The target is ribonuclease VapC from Planctomycetota, a member of a family of bacterial RNA-cutting toxins. The binder is a 113-residue nanobody.

Target sequence: MSDVVVDSSVVAKWFAPEPNSVKARRLLKDVPAAGDRLVILDLAFAEVANAIWNKHRRKLMTRAEAEGSIANLLNSPLHAESAARLLKSAFEIAVKYDRAVYDAMFVALAHDLGIKGVTADEPLYNTTHADFPQIMLLRNWP

Starting nanobody: QVQLQESGGGLVQAGGSLRLSCAASGNTNATLNMGWYRQAPGKEREFVAAIIIFNITAYADSVKGRFTISRDNAKNTVYLQMNSLKPEDTAVYYCASLRYRYWGQGTQVTVSS

A model of the two together, with the target as the first chain:
Amino acid sequence: MSDVVVDSSVVAKWFAPEPNSVKARRLLKDVPAAGDRLVILDLAFAEVANAIWNKHRRKLMTRAEAEGSIANLLNSPLHAESAARLLKSAFEIAVKYDRAVYDAMFVALAHDLGIKGVTADEPLYNTTHADFPQIMLLRNWP
Amino acid sequence: QVQLQESGGGLVQAGGSLRLSCAASGNTNATLNMGWYRQAPGKEREFVAAIIIFNITAYADSVKGRFTISRDNAKNTVYLQMNSLKPEDTAVYYCASLRYRYWGQGTQVTVSS
């Protein structure tokens, strides 16, 4: 197994009971157990934190639970890569596939590193996987 | 930066027990995401056990039910309790920081029949 890129959609599932929450935590277990790293964009921490904040705002999570989730996020086995270094390639992907630049940055990272990228965003997968076969849906994680 | 020091290895008879320790230094939360690996002569390094966030633990099939990983965050130390040892468990055991890919120096475990 190699290092695996994950996006905020995968990491957010660690903190809430959603479809594929079991697969997201299995990914969290499997990759480090193989001696490999989970790789994420630095900006994705803010995206996950915003998802946690929104659950708290919607009263799906107490303040204590949300603060605990932020602490766990900060202490997770995630290796962060700079989003800024990928900006040009991500912009090209965003234009070609009509996707937001921050979604395209995930694809750009997996491509740049030449490794598998796992996402729970089905529209992103459906529009990009033909040209980026390293992109995989979380639900297909073994 | 972060330094990892294994201890607790040695010679033990089959069926015996050992407890390995991995002490982390460098004033960090290095023990939150730690693993144990081993390498027998002439073999590639293989996964043994890991402990990560949410108290998720993982074990290689060959050690499930016999080995237990745990941690003491106050001491920045991770432990591997190895029970019912077999000659096949003979190897150099390494602890590793899973987030940063730092490795310890290794500790020898030898299980005689």

The site takes in helical residues Trp14, Phe15, Arg25, Leu28, Lys29, Pro32, Ala33, Asn72, Leu74 and Asn75, plus loop residues Gly35 to Arg37 and Ser76 to Leu78. Numbering runs sequentially along each chain, with no antibody scheme. Every structure and outcome here is computed, and no affinity has been measured. Each step edits the nanobody and is compared with the running best.

We begin with Leu32 to Tyr in CDR1 and Arg99 to Lys in CDR3. Leu32 rests on the target's Asn75, while Arg99 hydrogen-bonds to the backbone of Leu74 and lies against Pro77. Binding-wise, the variant is predicted to be improved, and it becomes the running best. Tyr32 still meets Asn75, and Lys99 keeps arginine's contacts while adding a hydrogen bond to the Ser76 backbone. Lysine's compact amine may suit these carbonyls, though either edit could be responsible.

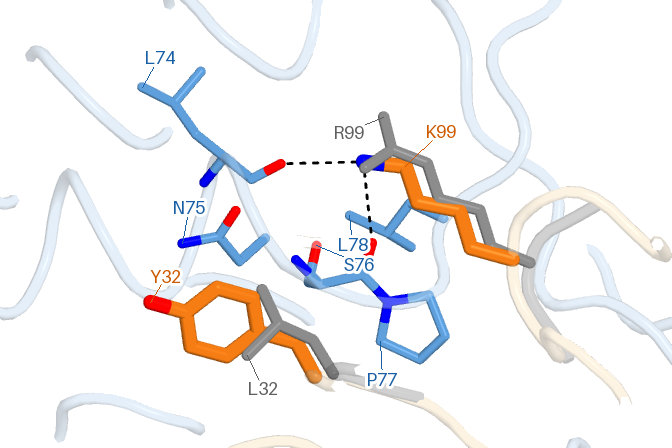
Arg99 to Lys and Leu32 to Tyr beside target residues Leu74 to Leu78, with old side chains gray, new ones orange and the target blue. Throughout, dashed lines are the polar contacts of just the one model drawn; the description keeps to bonds found in a majority of the models.

Next comes Tyr32 to His, at the ring that leans on the target's Asn75. The model classes this mutant as roughly affinity-neutral, so Tyr32 stays. Histidine touches the same asparagine, suggesting that either ring will serve.

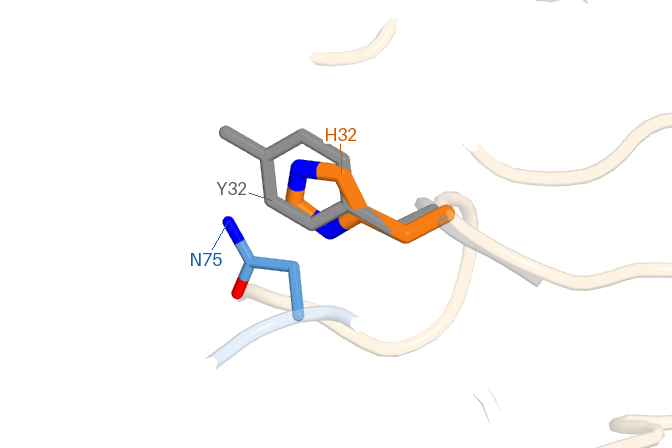
Tyr32 to His beside the target's Asn75.

Tyr32 to Ile is then paired with Ile56 to Gly in CDR2. Tyr32 contacts the target's Asn75, and Ile56 lies across Arg25, Leu28 and Lys29. In this model, the pair appears to leave the binder worse at binding. Ile32 still reaches Asn75, but Gly56 has no lasting contact, and the nanobody's Ile53 leaves Pro77. Stripping a hydrophobic side chain off the helix is the likelier cost, although it is not tested alone.

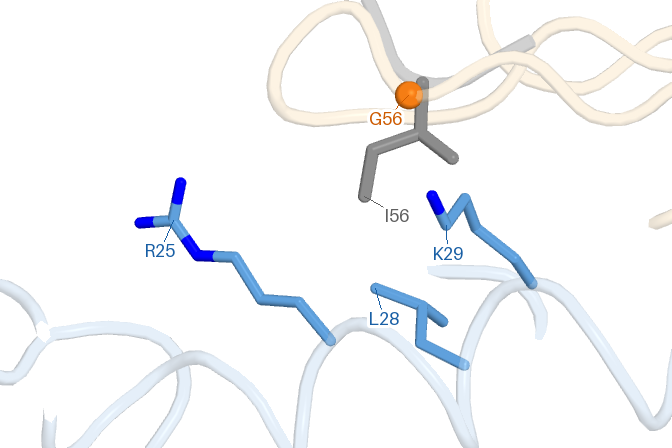
Ile56 to Gly with the target's Arg25, Leu28 and Lys29.

The following step combines Tyr32 to Val, Asn33 to His and Ile52 to Leu. Tyr32 touches the target's Asn75, Asn33 hydrogen-bonds to that residue's backbone and meets Pro77, and Ile52 sits on Leu28. Predicted binding is badly impaired. The model cannot place the nanobody reliably, leaving no contacts to read. Histidine might not fit where asparagine makes its bond, but all three edits are suspects.

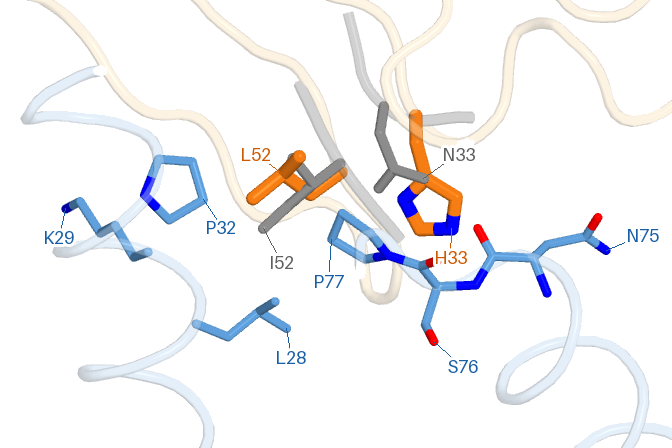
Asn33 to His and Ile52 to Leu near the target's Leu28, Asn75 and Pro77.

Now Phe54 to Ser joins Lys99 to Ser. Phe54, in CDR2, nestles among the target's Trp14, Phe15, Arg25, Leu28 and Asn72, while Lys99 bonds to the Leu74 and Ser76 backbone. The computed verdict is strongly affinity-reducing, with no dependable binding pose. Serine is probably too short to do lysine's job and offers little hydrophobic surface at 54, but the two effects cannot be separated.

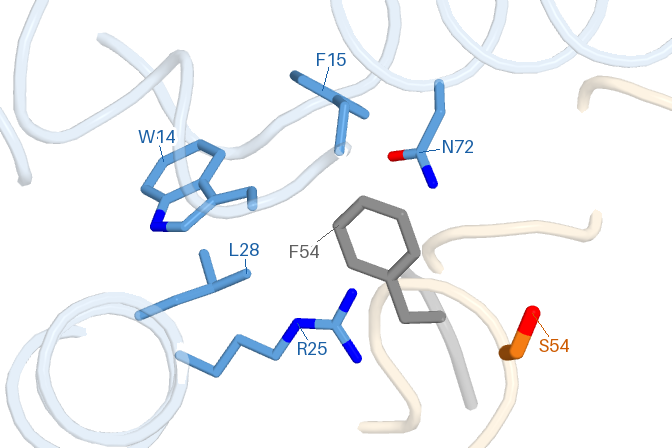
Phe54 to Ser with the target's Trp14, Phe15, Arg25, Leu28 and Asn72.

Ile52 to Val comes with Arg101 to Asn. Ile52 touches the target's Leu28. Arg101, in CDR3, hydrogen-bonds to the Gly35 backbone and presses against Arg37, another positive charge. These edits appear to leave modelled binding no better or worse, and neither is kept. Val52 meets Pro77 instead, Asn101 has no stable partner, and the nanobody's Lys99 lets go of Ser76 and Pro77. Relief from charge repulsion may offset the lost contacts.

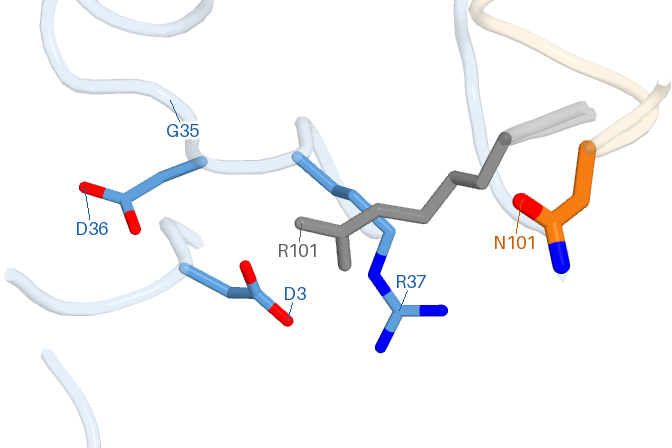
Arg101 to Asn near the target's Asp3, Gly35, Asp36 and Arg37.

Another step brings together Asn33 to His, Ile56 to Asp and Ala58 to Gln. Asn33 holds the target's Asn75 backbone, Ile56 covers Arg25, Leu28 and Lys29, and Ala58 touches Lys29. For binding, the variant is predicted to be severely impaired, and its position on the target is uncertain. Aspartate might seem a match for those basic residues, but it would also put a charge against Leu28. Replacing Asn33 is an equally plausible cause.

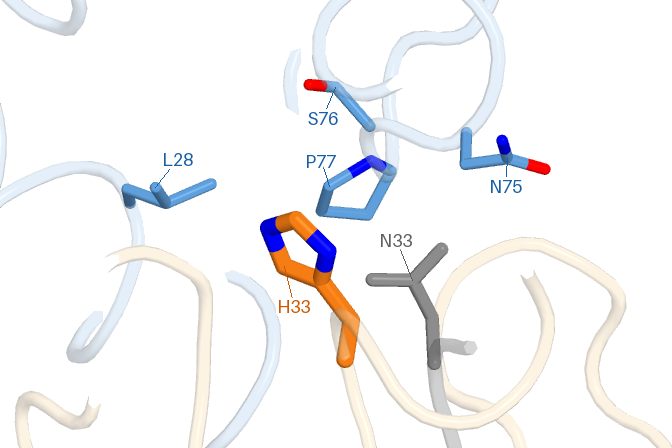
Asn33 to His with the target's Asn75, Ser76 and Pro77.

Then come Phe54 to Ile, Leu98 to Phe and Arg101 to Leu. Phe54 occupies the target's Trp14 and Phe15 patch, Leu98 in CDR3 contacts Pro32, and Arg101 lies by Gly35 and Arg37. The prediction puts this mutant down as sharply affinity-reducing. No trustworthy complex emerges to show why, though hydrophobic replacements evidently do not guarantee a fit.

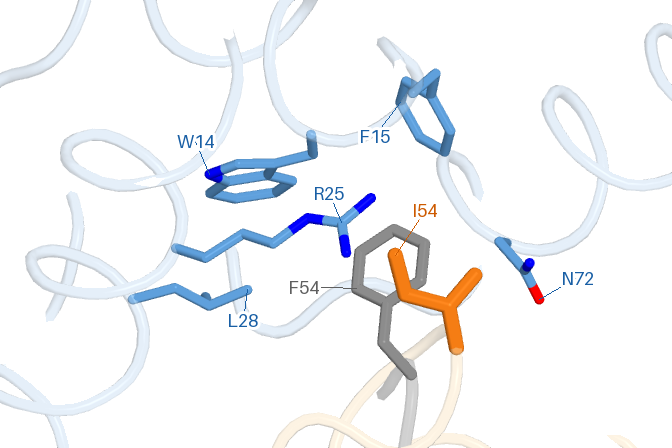
Phe54 to Ile among the target's Trp14, Phe15, Leu28 and Asn72.

Asn33 to Asp, Ile56 to Ser and Leu98 to Glu follow. The old residues meet the target at Asn75 and Pro77, along the Arg25 to Lys29 stretch, and at Pro32, respectively. In the model, the trio leaves the binder far worse at binding, without a settled pose. Aspartate cannot donate a hydrogen bond as asparagine does, and the other edits make hydrophobic contacts polar. Any of these could matter.

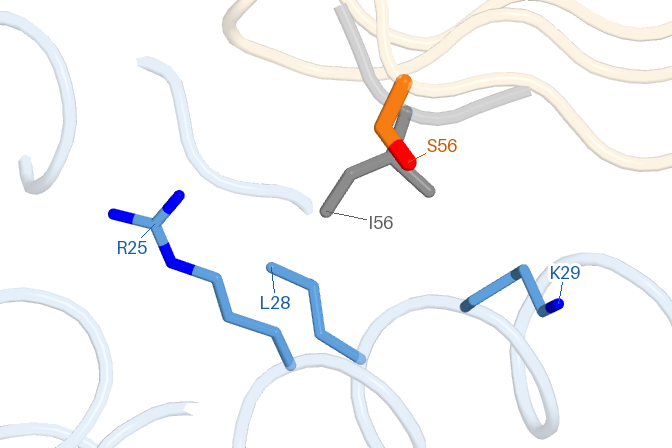
Ile56 to Ser, with the variant laid onto the earlier design's pose, beside the target's Arg25, Leu28 and Lys29.

Arg101 to Trp is tried alone, replacing the side chain that bonds to the target's Gly35 and sits near the like-charged Arg37. Predicted binding is improved, and this is the new running best. Trp101 spreads over Pro32, Gly35, Asp36 and Arg37, and the nanobody's framework Tyr37 gains a hydrogen bond to the Pro32 backbone. The broad ring probably helps by both removing repulsion and covering the loop. The earlier asparagine, paired with Val52, only removed the charge and brought no gain.

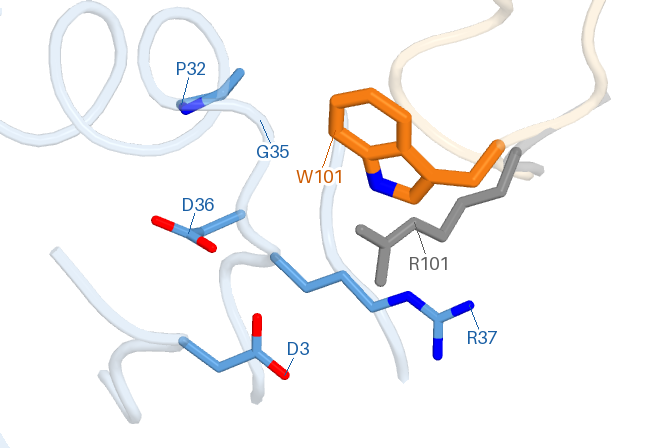
Arg101 to Trp with the target's Pro32, Gly35, Asp36 and Arg37.

Phe54 to Thr changes the residue surrounded by the target's Trp14, Phe15, Arg25, Leu28 and Asn72. Its computed classification is about affinity-neutral, and Phe54 stays. Thr54 only grazes Asn72, while the nanobody's Ile53 gains Asn72 but loses Trp14, Leu28 and Asn75. The contacts do not explain why so much packing can go at no clear cost, but the phenylalanine looks dispensable.

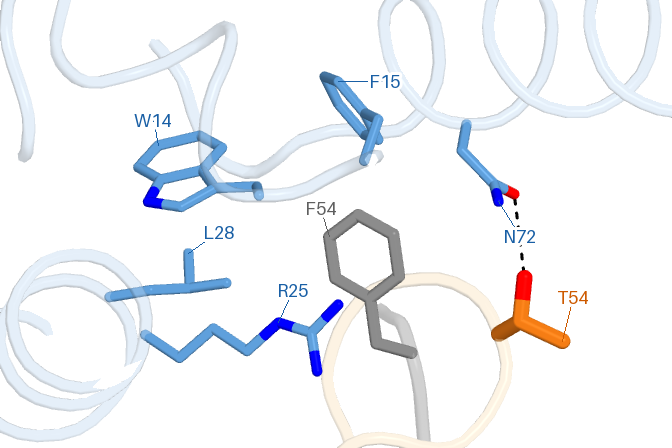
Phe54 to Thr with the target's Trp14, Phe15, Arg25, Leu28 and Asn72.

Ile52 to Phe enlarges a CDR2 side chain resting on the target's Leu28. In this model, it appears to leave the binder no better or worse at binding, so it is set aside. Phe52 contacts Lys29 and Pro32 instead, and the nanobody's Phe54 also loses Leu28. The ring seems to trade one contact surface for another.

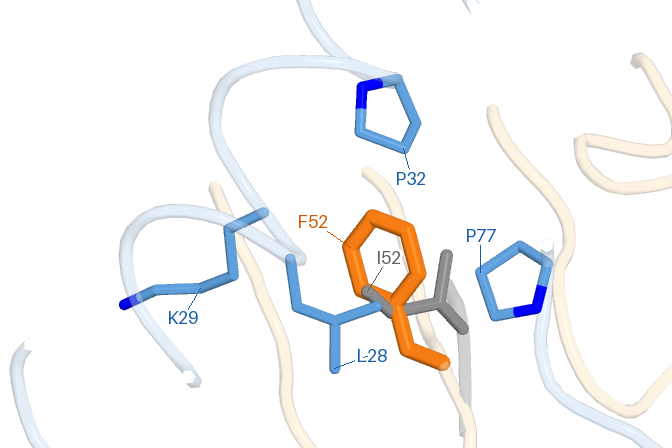
Ile52 to Phe near the target's Leu28, Lys29, Pro32 and Pro77.

Phe54 to Trp puts a bigger ring into the target's Trp14 and Phe15 patch. Binding-wise, the variant is computed to be impaired. Trp54 touches the same residues as phenylalanine, but its neighbor Ile53 loses the target's Trp14 and Pro77. The extra bulk may displace the loop without earning anything new.

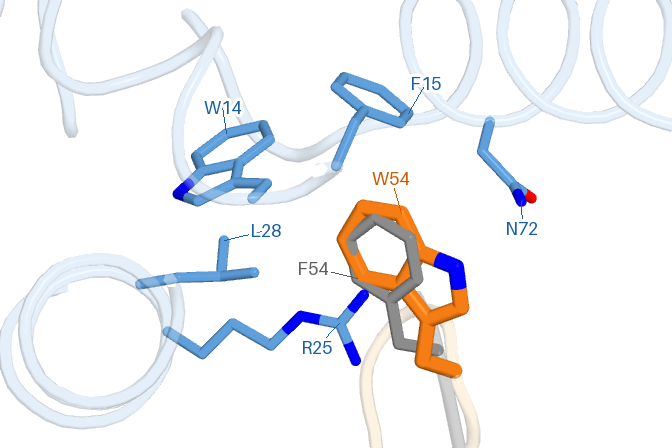
Phe54 to Trp among the target's Trp14, Phe15, Arg25, Leu28 and Asn72.

Three CDR2 edits now arrive together: Ile52 to Phe, Phe54 to Leu and Thr57 to Glu. Ile52 sits on the target's Leu28, Phe54 spans the patch from Trp14 to Asn72, and Thr57 just brushes Lys29. The mutant is predicted to be strongly affinity-enhancing, and all three edits enter the running best.

Phe52 now covers Leu28, Lys29 and Pro32. Leu54 keeps Trp14, Phe15 and Asn72, and its backbone hydrogen-bonds to Asn72. The nanobody's Ile53 shifts from Leu28 and Pro77 to Asn72, while Glu57 still only skims Lys29, though their charges are complementary. Since Phe52 alone was neutral, the smaller leucine may let the loop settle with the new ring on Leu28. No edit can be credited individually.

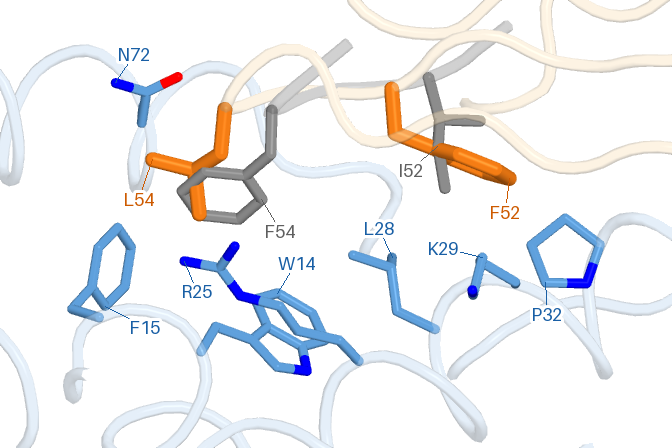
Phe54 to Leu and Ile52 to Phe with the target's Trp14, Phe15, Leu28, Lys29, Pro32 and Asn72.

The next step makes Phe52 to Met, Lys99 to Ile and Trp101 to Leu. Phe52 lies on the target's Leu28, Lys29 and Pro32, Lys99 bonds to Leu74 and Ser76, and Trp101 covers Pro32, Gly35 and Arg37. Together they appear to leave modelled binding much worse. Met52 touches Pro32 and Pro77, Ile99 keeps only Pro77, and Leu101 finds no steady hold. The nanobody's Tyr37 and Leu54 lose their hydrogen bonds too, so the damage is probably spread out.

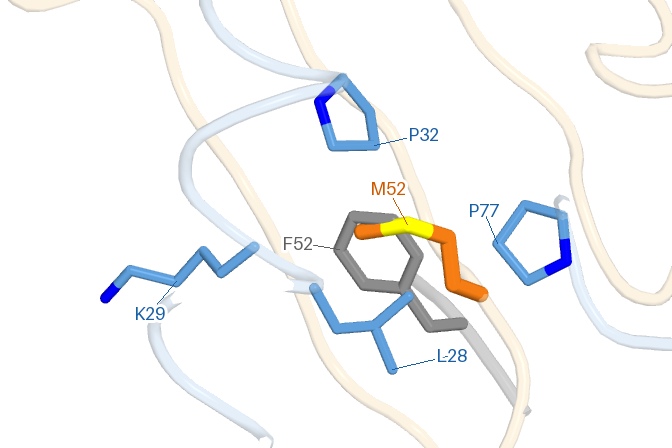
Phe52 to Met near the target's Leu28, Lys29, Pro32 and Pro77.

Leu98 to Trp and Trp101 to Pro move the tryptophan within CDR3. Both old residues contact the target's Pro32, and Trp101 also reaches Gly35 and Arg37. Predicted binding is impaired. Trp98 rests on Pro32 and bonds to its backbone, but Pro101 makes no lasting contact, and the nanobody's Tyr37 and Leu54 hydrogen bonds disappear. A ring at 98 apparently cannot stand in for one at 101.

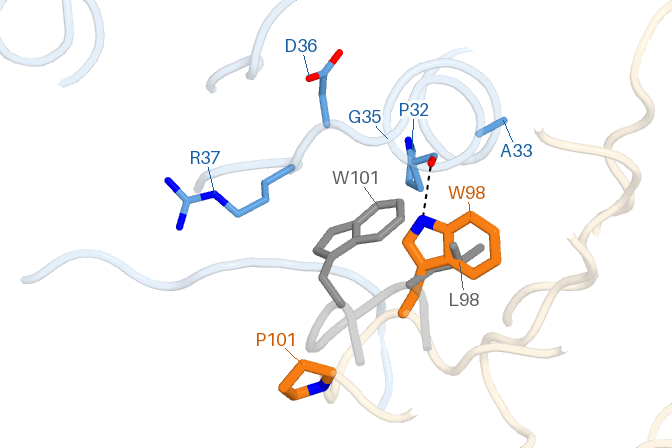
Trp101 to Pro and Leu98 to Trp with the target's Pro32, Gly35 and Arg37.

Lys99 to Tyr replaces the amine that bonds to the backbone of the target's Leu74 and Ser76. The model classes it as heavily affinity-reducing. Tyr99 lies against Ser76 and Pro77 but makes neither bond. The nanobody's Leu98 and Trp101 also come off Pro32, and Phe52 leaves Leu28. As a lone edit, this suggests that lysine's bonds help seat the wider interface.

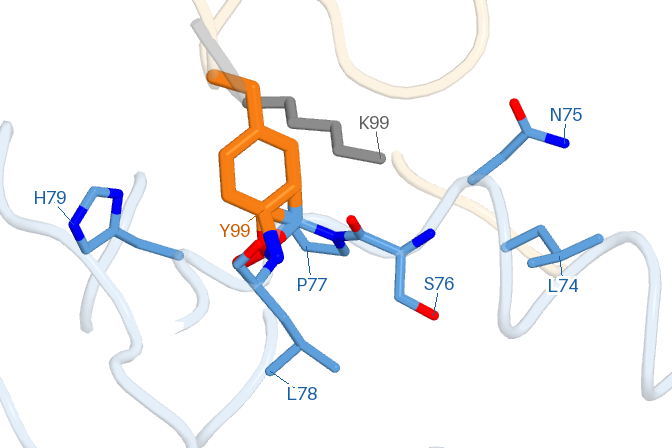
Lys99 to Tyr beside the target's Leu74, Ser76 and Pro77.

Leu98 to Tyr is combined with Trp101 to His, at the residues that share the target's Pro32, with Trp101 extending to Gly35 and Arg37. In this model, the pair leaves the binder far worse at binding. Tyr98 keeps Pro32, but His101 touches only Arg37, and the nanobody's Lys99 loses Pro77. Histidine may be too small to span the loop, though tyrosine could share the blame.

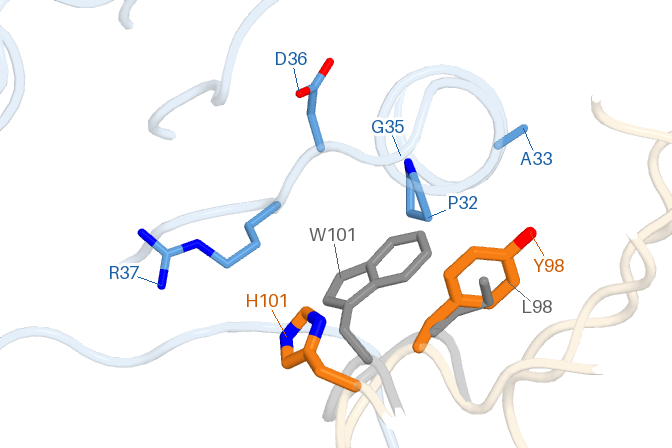
Trp101 to His and Leu98 to Tyr with the target's Pro32, Gly35 and Arg37.

The best design overall carries Leu32 to Tyr, Ile52 to Phe, Phe54 to Leu, Thr57 to Glu, Arg99 to Lys and Arg101 to Trp. It is predicted to bind far better than the start, with a confidently modelled interface.

Final nanobody: QVQLQESGGGLVQAGGSLRLSCAASGNTNATYNMGWYRQAPGKEREFVAAIFILNIEAYADSVKGRFTISRDNAKNTVYLQMNSLKPEDTAVYYCASLKYWYWGQGTQVTVSS

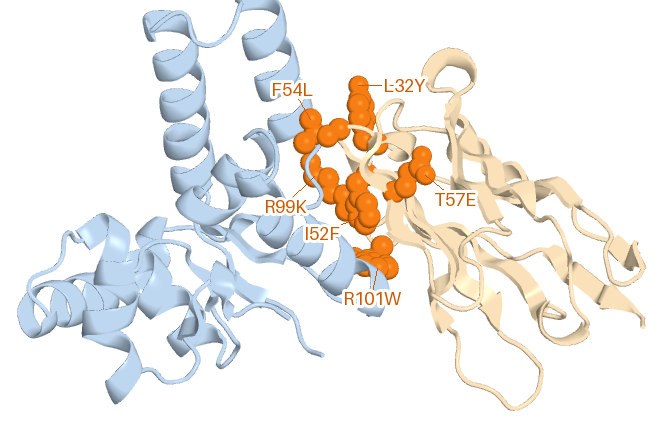
The final complex, with the target pale blue, the binder pale orange and side chains that differ from the start as orange spheres.

So what does this target want? In CDR3, the predictions favor lysine at binder position 99, donating hydrogen bonds to the target's Leu74 and Ser76 backbone, and tryptophan at 101, covering Pro32, Gly35 and Arg37. In CDR2, they favor Phe52 on the Leu28 helix together with Leu54 against Trp14 and Phe15, a pairing tested only alongside Glu57. Position 32 accepts tyrosine or histidine.

The predictions also favor keeping the binder's Asn33 for its bond to the target's Asn75, and its hydrophobic Ile56 and Leu98, although these were only changed in combinations. They count against tryptophan at 54, a side chain at 99 that gives up the backbone bonds, and trading the broad ring at 101 for something smaller or for a positive charge facing Arg37.